# Designing a minibinder against ribosomal silencing factor RsfS

The target is ribosomal silencing factor RsfS from Gammaproteobacteria.

Target sequence: MTTDQLLQIVLLALDDGKGKDIKVIDVRKKTGIADFMVIASGTSERHVRSLADHVIEEAKNNEVQPLGVEGQGGGEWVLVDLGDVIVHVMKPQTREFYQLEKFWQADYSPLYAVAGAAR

Starting binder sequence: MSYEEYFERARRRMERLARRMDAPVRLLAAMFFEMLEKADPEERRRLAELYLEFLRRLYEKTGDEELERVIEEVERLKAAA

Structure prediction before any mutation:
């Protein structure tokens, strides 16, 4: 499976689950940990967990076992490590508080975000 | 002290602190140091500055005294970048 195929699985899972403000950040020139960071908001702790669970389920359905899942019990911020793609699902307040998007935002930002937002 | 020595000292302090933090904070810390390790000089200062902003917000929320020490180490790391 290619990184682009994995990214599409993640984006479809988040969209199907009604994830909000989905952003894709290309980090291939920044770190070797992953190729993409995907950030999405859930409207509640339950929605955050449901989005993360759906991403995990769709990855497994496509033969990708998560390398790690963190934060599932709390629902403020859940992280799903799929290797080439790392997914962050957060409540909007948590996302605004930590401002992680500034941390990863670089000179390559909006191609996937524009595609996702064009709906 | 070289940049690499500051890097390892800051990473070790943050890893020790992160063991008592929420799991996403632990993973963000690991990713930060990995990103710094791969970063060129222009990005090192930017990433360290952004991470300091995050750490300061975390310190305001938690009051954890070890965060103050980690912030100092990351400031020294930034200055050495």
């Amino acid at each position: 499976m290619t990184t682009d195929q994995l990214l599409q699985i993640v984006l479809l899972a988040l969209d199907d689950g009604k994830g909000k403000d989905i952003k894709v950040i290309d980090v291939r020139k920044k770190t070797g940990i992953a190729d993409f960071m995907v950030i999405a908001s859930g409207t509640s702790e339950r929605h955050v967990r449901s989005l993360a669970d759906h991403v995990i389920e769709e990855a497994k359905n496509n033969e990708v076992q998560p390398l790690g899942v963190e934060g599932q019990g709390g629902g403020e911020w859940v992280l799903v490590d799929l290797g080439d793609v790392i997914v962050h699902v957060m409540k909007p307040q948590t996302r605004e508080f930590y401002q992680l998007e500034k941390f990863w935002q670089a000179d390559y930002s909006p191609l996937y975000a524009v595609a996702g937002a064009a709906r | 002290m070289s940049y690499e020595e500051y890097f390892e000292r800051a990473r070790r302090r943050m890893e020790r602190l992160a063991r008592r933090m929420d799991a996403p904070v632990r993973l963000l810390a690991a990713m930060f140091f990995e990103m710094l390790e791969k970063a060129d000089p222009e990005e090192r200062r930017r990433l360290a500055e952004l991470y300091l902003e995050f750490l300061r917000r975390l310190y305001e929320k938690t009051g954890d005294e070890e965060l103050e020490r980690v912030i100092e180490e990351v400031e020294r790391l930034k200055a050495a970048a």

All structures and outcomes here are computed predictions, and none has been tested experimentally.

## Trial 1: p.Glu34Ile and p.Lys61Phe

If p.Glu34Ile and p.Lys61Phe were made, predicted binding would be severely compromised. In the starting binder, Glu34 on helix 2 rests against target Thr31, and Lys61 on helix 3 lies against target Phe97. With both charges replaced by hydrophobic groups, the binder cannot be placed reliably, so there are no new contacts to tell us which change matters. The starting sequence remains the working design.

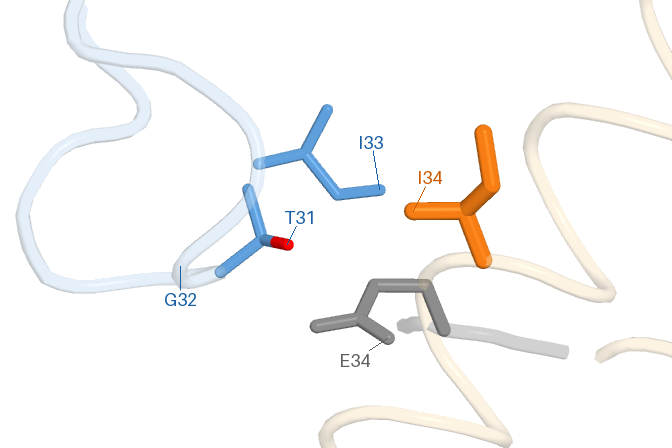
The p.Glu34Ile site beside target Thr31, Gly32 and Ile33, with the old side chain in gray, the new one in orange and target residues in blue. Each close-up shows one of several predicted models, with close polar atoms joined by dashes; only those that persist from model to model count as bonds in the text.

## Trial 2: p.Leu28Pro

For p.Leu28Pro, the prediction flags a large affinity gain. Leu28, early in binder helix 2, touches target Leu100 and Phe103, whereas proline sits against target Leu79. Its neighbours rearrange too: binder Pro24 takes over from Ala23 at target Glu70, binder Val25 meets target Trp77, and binder Leu27 reaches target Asp81.

Proline is compact and often tolerated in the first turn of a helix, where its missing amide hydrogen costs little. It probably lets this whole stretch settle against the target's strands. This variant becomes the working design.

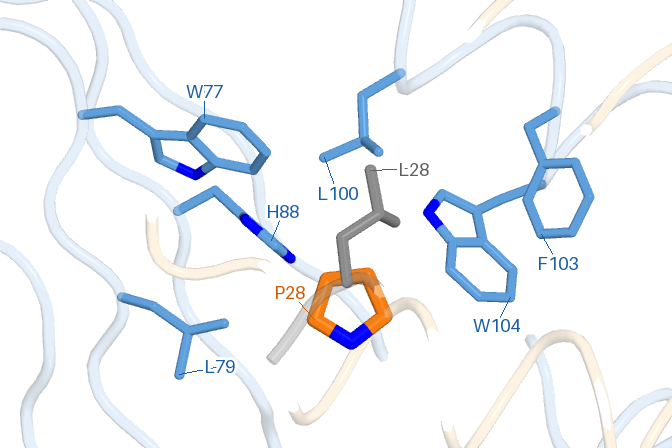
The p.Leu28Pro site with target Trp77, Leu79, Leu100 and Phe103.

## Trial 3: p.Met31Leu, p.Arg57Asn and p.Lys61Arg

With p.Met31Leu, p.Arg57Asn and p.Lys61Arg in place, the binder is predicted to fall far short of the working design. Met31 on binder helix 2 fits among target Thr31, Ile33, Met37 and Trp104, and the shorter, branched leucine loses the tryptophan. On helix 3, Asn57 preserves arginine's hydrogen bond to the target Phe97 backbone but gives up the contact with target Tyr98 and the hydrogen bond to Gln99.

Binder Arg61 gains a salt bridge to target Glu76. Lost reach at positions 31 and 57 may outweigh it, though the effects cannot be separated. The variant is dropped.

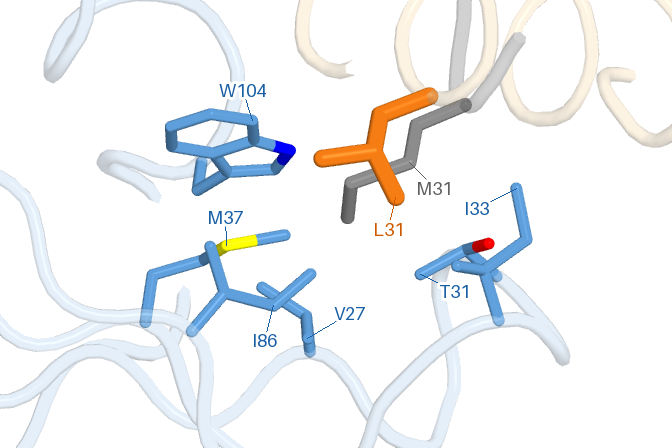
The p.Met31Leu site among target Thr31, Ile33, Met37 and Trp104.

## Trial 4: p.Met31Asp, p.Arg57Glu and p.Lys61Arg

When introduced together, p.Met31Asp, p.Arg57Glu and p.Lys61Arg greatly impair modelled binding. No dependable complex emerges, so we can reason only from the old contacts. Aspartate would bring a charge into the largely hydrophobic site of binder Met31, while glutamate cannot donate the hydrogen bonds that binder Arg57 makes to target Phe97 and Gln99. Either could be costly, and the working design stands.

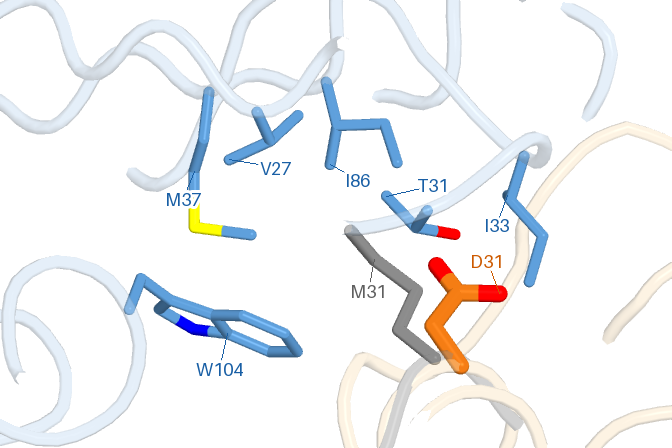
The p.Met31Asp change laid onto the earlier design's pose, near target Ile33, Met37 and Trp104.

## Trial 5: p.Pro28Val

The change p.Pro28Val sharply weakens predicted binding. Valine leaves target Leu79 for Leu100 and Phe103, the original leucine's partners. Binder Pro24, Val25 and Leu27 also lose their respective contacts with target Glu70, Trp77 and Asp81. Since valine is close to proline in size, this reversal suggests that the ring's shape or backbone constraint matters more than compactness alone. Pro28 stays.

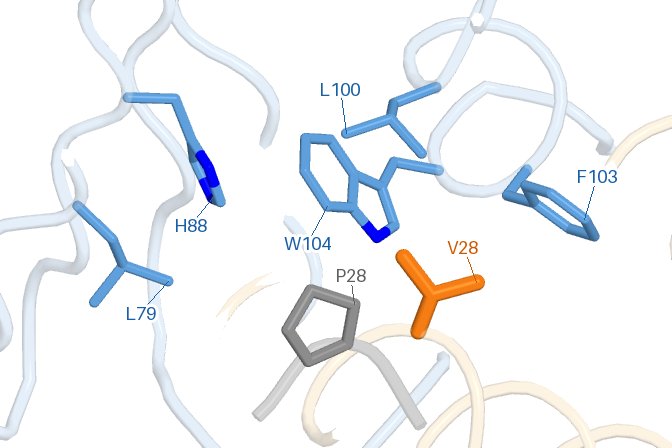
The p.Pro28Val site with target Leu79, Leu100 and Phe103.

## Trial 6: p.Leu58Tyr

Were the binder to take on p.Leu58Tyr, the expected result would be a large loss of binding. Either side chain at this helix 3 position touches target Tyr98. Further along the helix, binder Tyr51 loses target Phe103, while binder Leu47 picks up target Tyr108. The bulkier ring may nudge the helix out of its seat, but these contacts hardly explain so large a loss. Leu58 is retained.

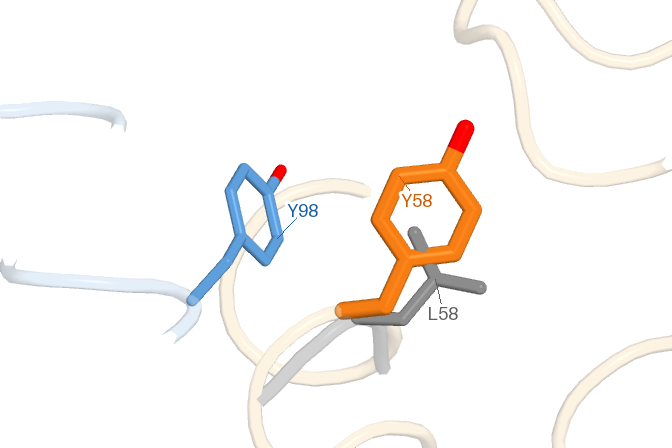
The p.Leu58Tyr site beside target Tyr98.

## Trial 7: p.Met21Tyr and p.Lys61Arg

If p.Met21Tyr and p.Lys61Arg were made, binding would be expected to improve. Binder position 21 lies in a loop and makes no persistent target contact with either side chain. Binder Arg61 keeps lysine's contact with target Phe97 and adds a salt bridge to target Glu76.

Arginine's long chain and flat guanidinium suit a site offering both an aromatic ring and a carboxylate. That is the visible explanation, although Tyr21 could contribute through the binder's own fold. Both changes enter the working design.

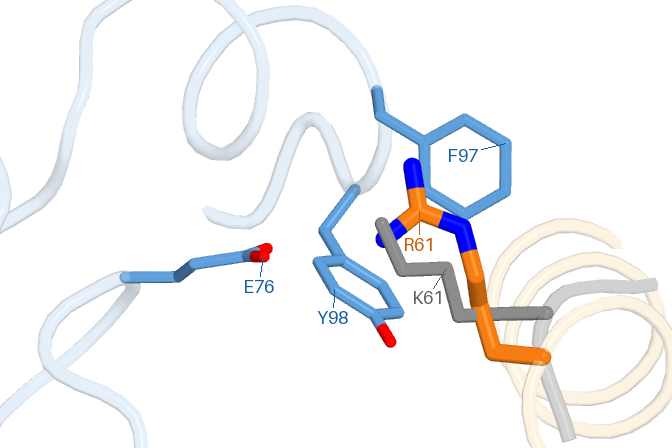
The p.Lys61Arg site with target Glu76, Phe97 and Tyr98.

## Trial 8: p.Pro28Val

In this new background, p.Pro28Val is flagged for a large predicted affinity loss. Valine again leaves target Leu79, this time for Trp77 and Leu100. Binder Val25 loses target Trp77, and binder Glu34 loses target Ile33. The details differ from trial 5, but both results suggest that proline positions helix 2 in a way valine cannot. The working design keeps Pro28.

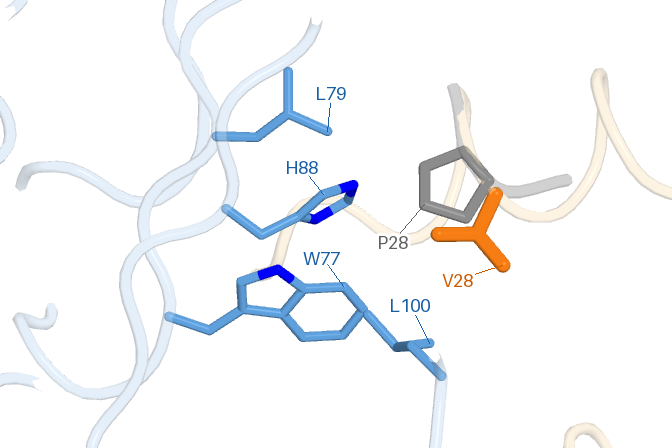
The p.Pro28Val site with target Trp77, Leu79, His88 and Leu100.

## Trial 9: p.Pro24Leu, p.Tyr51Leu and p.Arg69Glu

Carrying p.Pro24Leu, p.Tyr51Leu and p.Arg69Glu, the binder is predicted to underperform the working design by a wide margin. Pro24, in the loop before binder helix 2, normally nestles against target Glu70, Trp77 and Leu79. Binder Tyr51 meets target Phe103, while Arg69 on helix 4 has no lasting target partner.

The variant has no trustworthy docked position. A looser loop or a lost aromatic contact could be responsible, and the charge reversal cannot be excluded. None of these changes is kept.

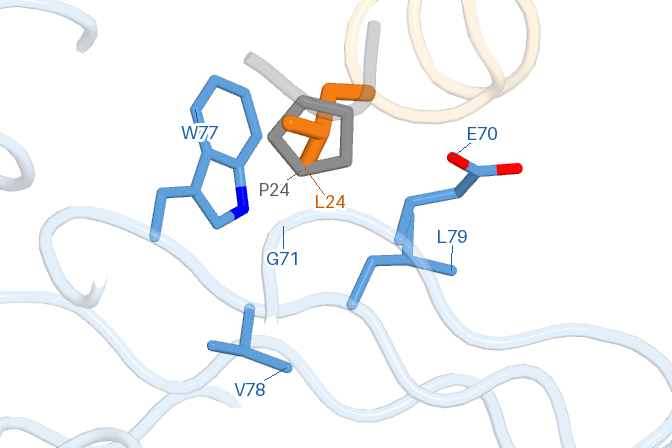
The p.Pro24Leu site near target Glu70, Trp77 and Leu79.

## Trial 10: p.Ala23Val, p.Glu34Lys and p.Arg57Ser

When introduced into the binder, p.Ala23Val, p.Glu34Lys and p.Arg57Ser impair predicted binding. In the binder loop, Val23 keeps alanine's contact with target Trp77 and adds Glu76. Binder Lys34 still lies against target Thr31 and Ile33 but lacks glutamate's hydrogen bonds to Thr31 and the Gly32 backbone. Likewise, binder Ser57 stays beside target Phe97 and Tyr98 without bonding to the Phe97 backbone.

The backbone of binder Val25 and Arg26 forms new hydrogen bonds to target Glu70, apparently too little compensation. The working design is unchanged.

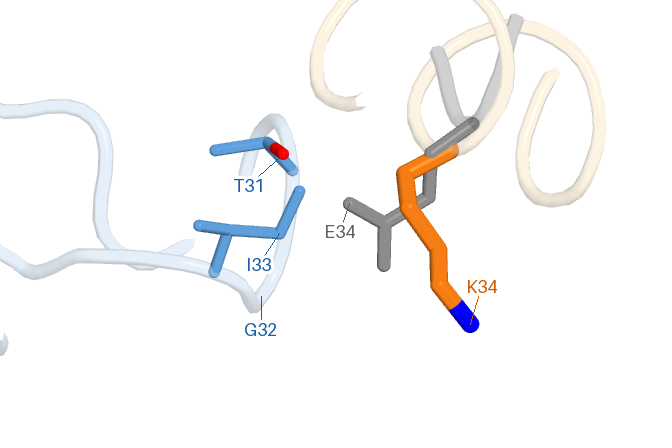
The p.Glu34Lys site beside target Thr31, Gly32 and Ile33.

## Trial 11: p.Arg26Gly, p.Leu50Glu and p.Phe54Tyr

Together, p.Arg26Gly, p.Leu50Glu and p.Phe54Tyr greatly weaken computed binding. The salt bridge from binder Arg26 to target Glu70 gives way to backbone hydrogen bonding. On binder helix 3, Glu50 keeps target Phe103 but loses leucine's contact with Lys102, despite the complementary charge. Binder Tyr54 retains target Trp77 and Tyr98 but loses phenylalanine's contacts with Leu100 and Phe103.

Added polarity probably suits this hydrophobic patch poorly, and glycine may also loosen helix 2. The set is discarded.

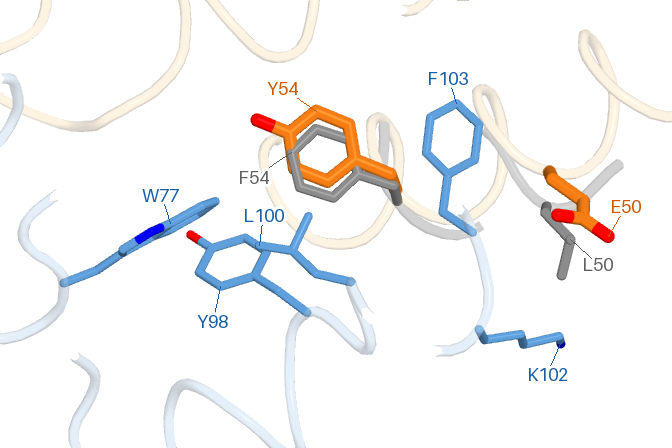
The p.Phe54Tyr and p.Leu50Glu sites with target Trp77, Tyr98, Leu100, Lys102 and Phe103.

## Trial 12: p.Glu34Ile

Were the binder to adopt p.Glu34Ile alone, the predicted result would be weaker binding. Isoleucine preserves the contacts with target Thr31 and Ile33, but its side chain cannot hydrogen bond to Thr31 or the Gly32 backbone. No other contacts change, which makes this the cleanest evidence that the target loop favors an acceptor here. The lysine in trial 10 fits that reading too. Glu34 stays.

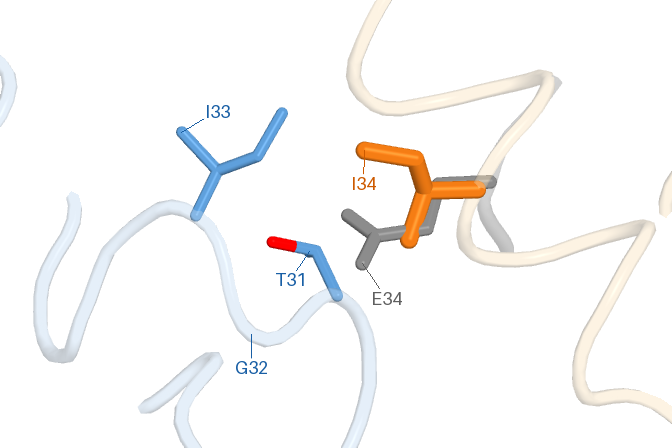
The p.Glu34Ile site with target Thr31, Gly32 and Ile33.

## Trial 13: p.Leu50Ala, p.Arg57Glu and p.Leu58Met

If p.Leu50Ala, p.Arg57Glu and p.Leu58Met were made, modelled binding would suffer heavily. All lie on binder helix 3, and the resulting complex is too uncertain to read. Alanine would remove most of the surface facing target Lys102 and Phe103, glutamate would forfeit the bond to the target Phe97 backbone, and methionine would put a more flexible chain against target Tyr98. Their shares in the loss are unknown, and none is carried forward.

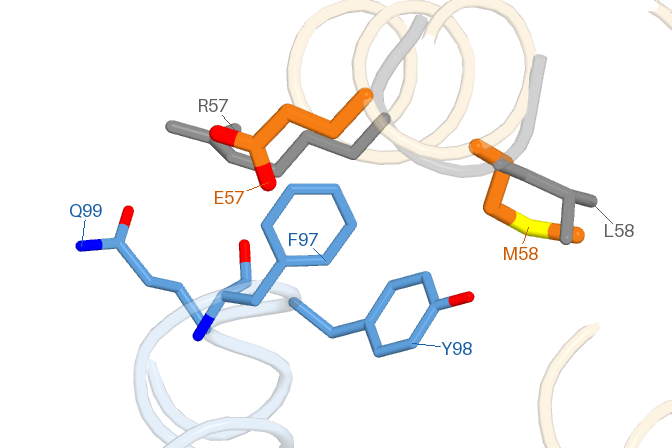
The p.Arg57Glu and p.Leu58Met changes laid onto the earlier design's pose, beside target Phe97, Tyr98 and Gln99.

## Trial 14: p.Met1Pro, p.Leu47Met and p.Val74Ile

For p.Met1Pro, p.Leu47Met and p.Val74Ile, the prediction points to an affinity gain. Leu47 on binder helix 3 only grazes target Phe103, whereas methionine lies against target Tyr108, which binder Glu43 now touches too. A flexible thioether is a good partner for an aromatic ring, so this plausibly extends the interface.

Binder position 1 at the N terminus and position 74 on helix 4 have no consistent target contact before or after, though indirect effects remain possible. All three changes join the working design.

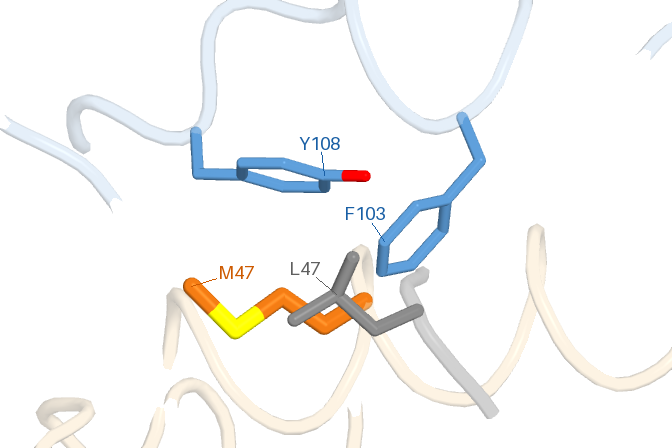
The p.Leu47Met site with target Phe103 and Tyr108.

## Trial 15: p.Met31Asp

With p.Met31Asp in place, the binder is expected to trail the working design badly. Binder Met31 contacts target Ile33, Met37 and Trp104, and with aspartate no convincing binding arrangement is found. The likely cost is losing that nonpolar packing while having to strip water from a carboxylate. This change alone might therefore have sufficed for the outcome of trial 4. Met31 is retained.

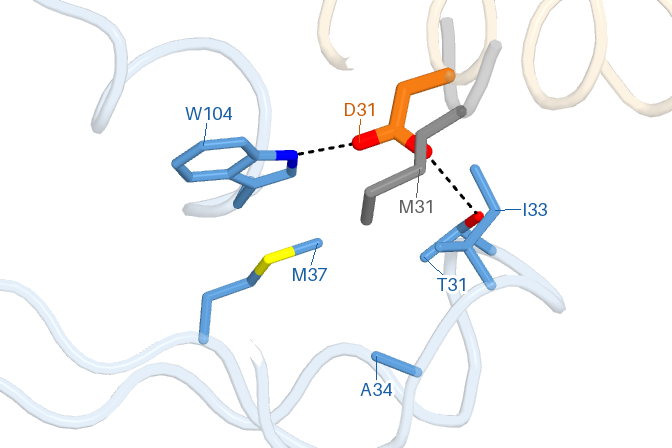
The p.Met31Asp site near target Ile33, Met37 and Trp104.

## Trial 16: p.Glu34Phe and p.Leu58Tyr

When introduced as a pair, p.Glu34Phe and p.Leu58Tyr strongly impair predicted binding. The binder's placement becomes uncertain, leaving no new contacts to inspect. Phenylalanine cannot make glutamate's hydrogen bonds to target Thr31 and Gly32, and a tyrosine facing target Tyr98 is already unfavorable alone in trial 6. Both may contribute, and neither is kept.

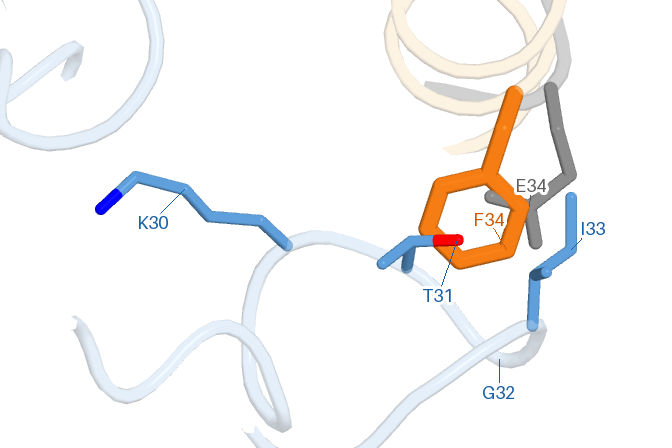
The p.Glu34Phe change laid onto the earlier design's pose, near target Lys30, Thr31, Gly32 and Ile33.

## The final design

The best design is that of trial 14, carrying p.Met1Pro, p.Met21Tyr, p.Leu28Pro, p.Leu47Met, p.Lys61Arg and p.Val74Ile. It is predicted to bind far better than the starting sequence, and its interface is modelled with confidence.

Final binder sequence: PSYEEYFERARRRMERLARRYDAPVRLPAAMFFEMLEKADPEERRRMAELYLEFLRRLYERTGDEELERVIEEIERLKAAA

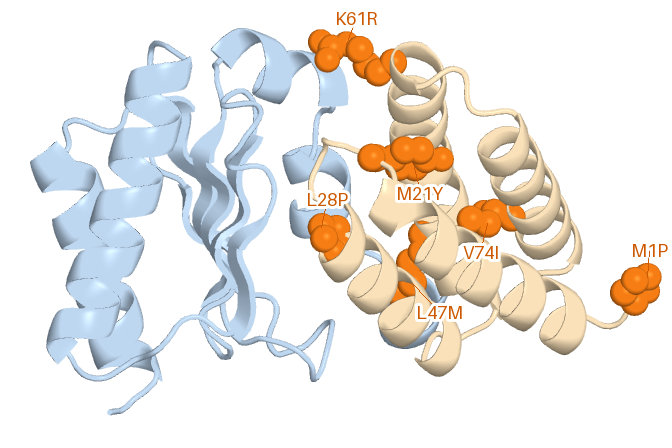
The whole final complex, with the target in pale blue, the binder in pale orange and side chains that differ from the start as orange spheres.

## What RsfS wants from a binder

Along binder helix 2, the predictions favor proline at 28 against target Leu79. This appears to seat binder Pro24, Val25 and Leu27 on the target's strands, beside the salt bridge from binder Arg26 to target Glu70. They also favor a long hydrophobic side chain at 31, reaching target Met37 and Trp104, and an acceptor such as glutamate at 34 for target Thr31 and Gly32.

Along helix 3, they favor a largely nonpolar face of Met47, Leu50, Tyr51, Phe54 and Leu58, covering target Trp77, Tyr98, Leu100, Phe103 and Tyr108. Arginine suits position 57, where it bonds to the target Phe97 backbone, and position 61, where it pairs with target Glu76. Apart from Leu58, these helix 3 preferences rest on grouped changes and are less certain.

The predictions argue most directly against leucine or valine at binder position 28, aspartate at 31, isoleucine at 34 and tyrosine at 58. More tentatively, they disfavor adding polarity at 50 and 54, or putting a short or acidic side chain at 57.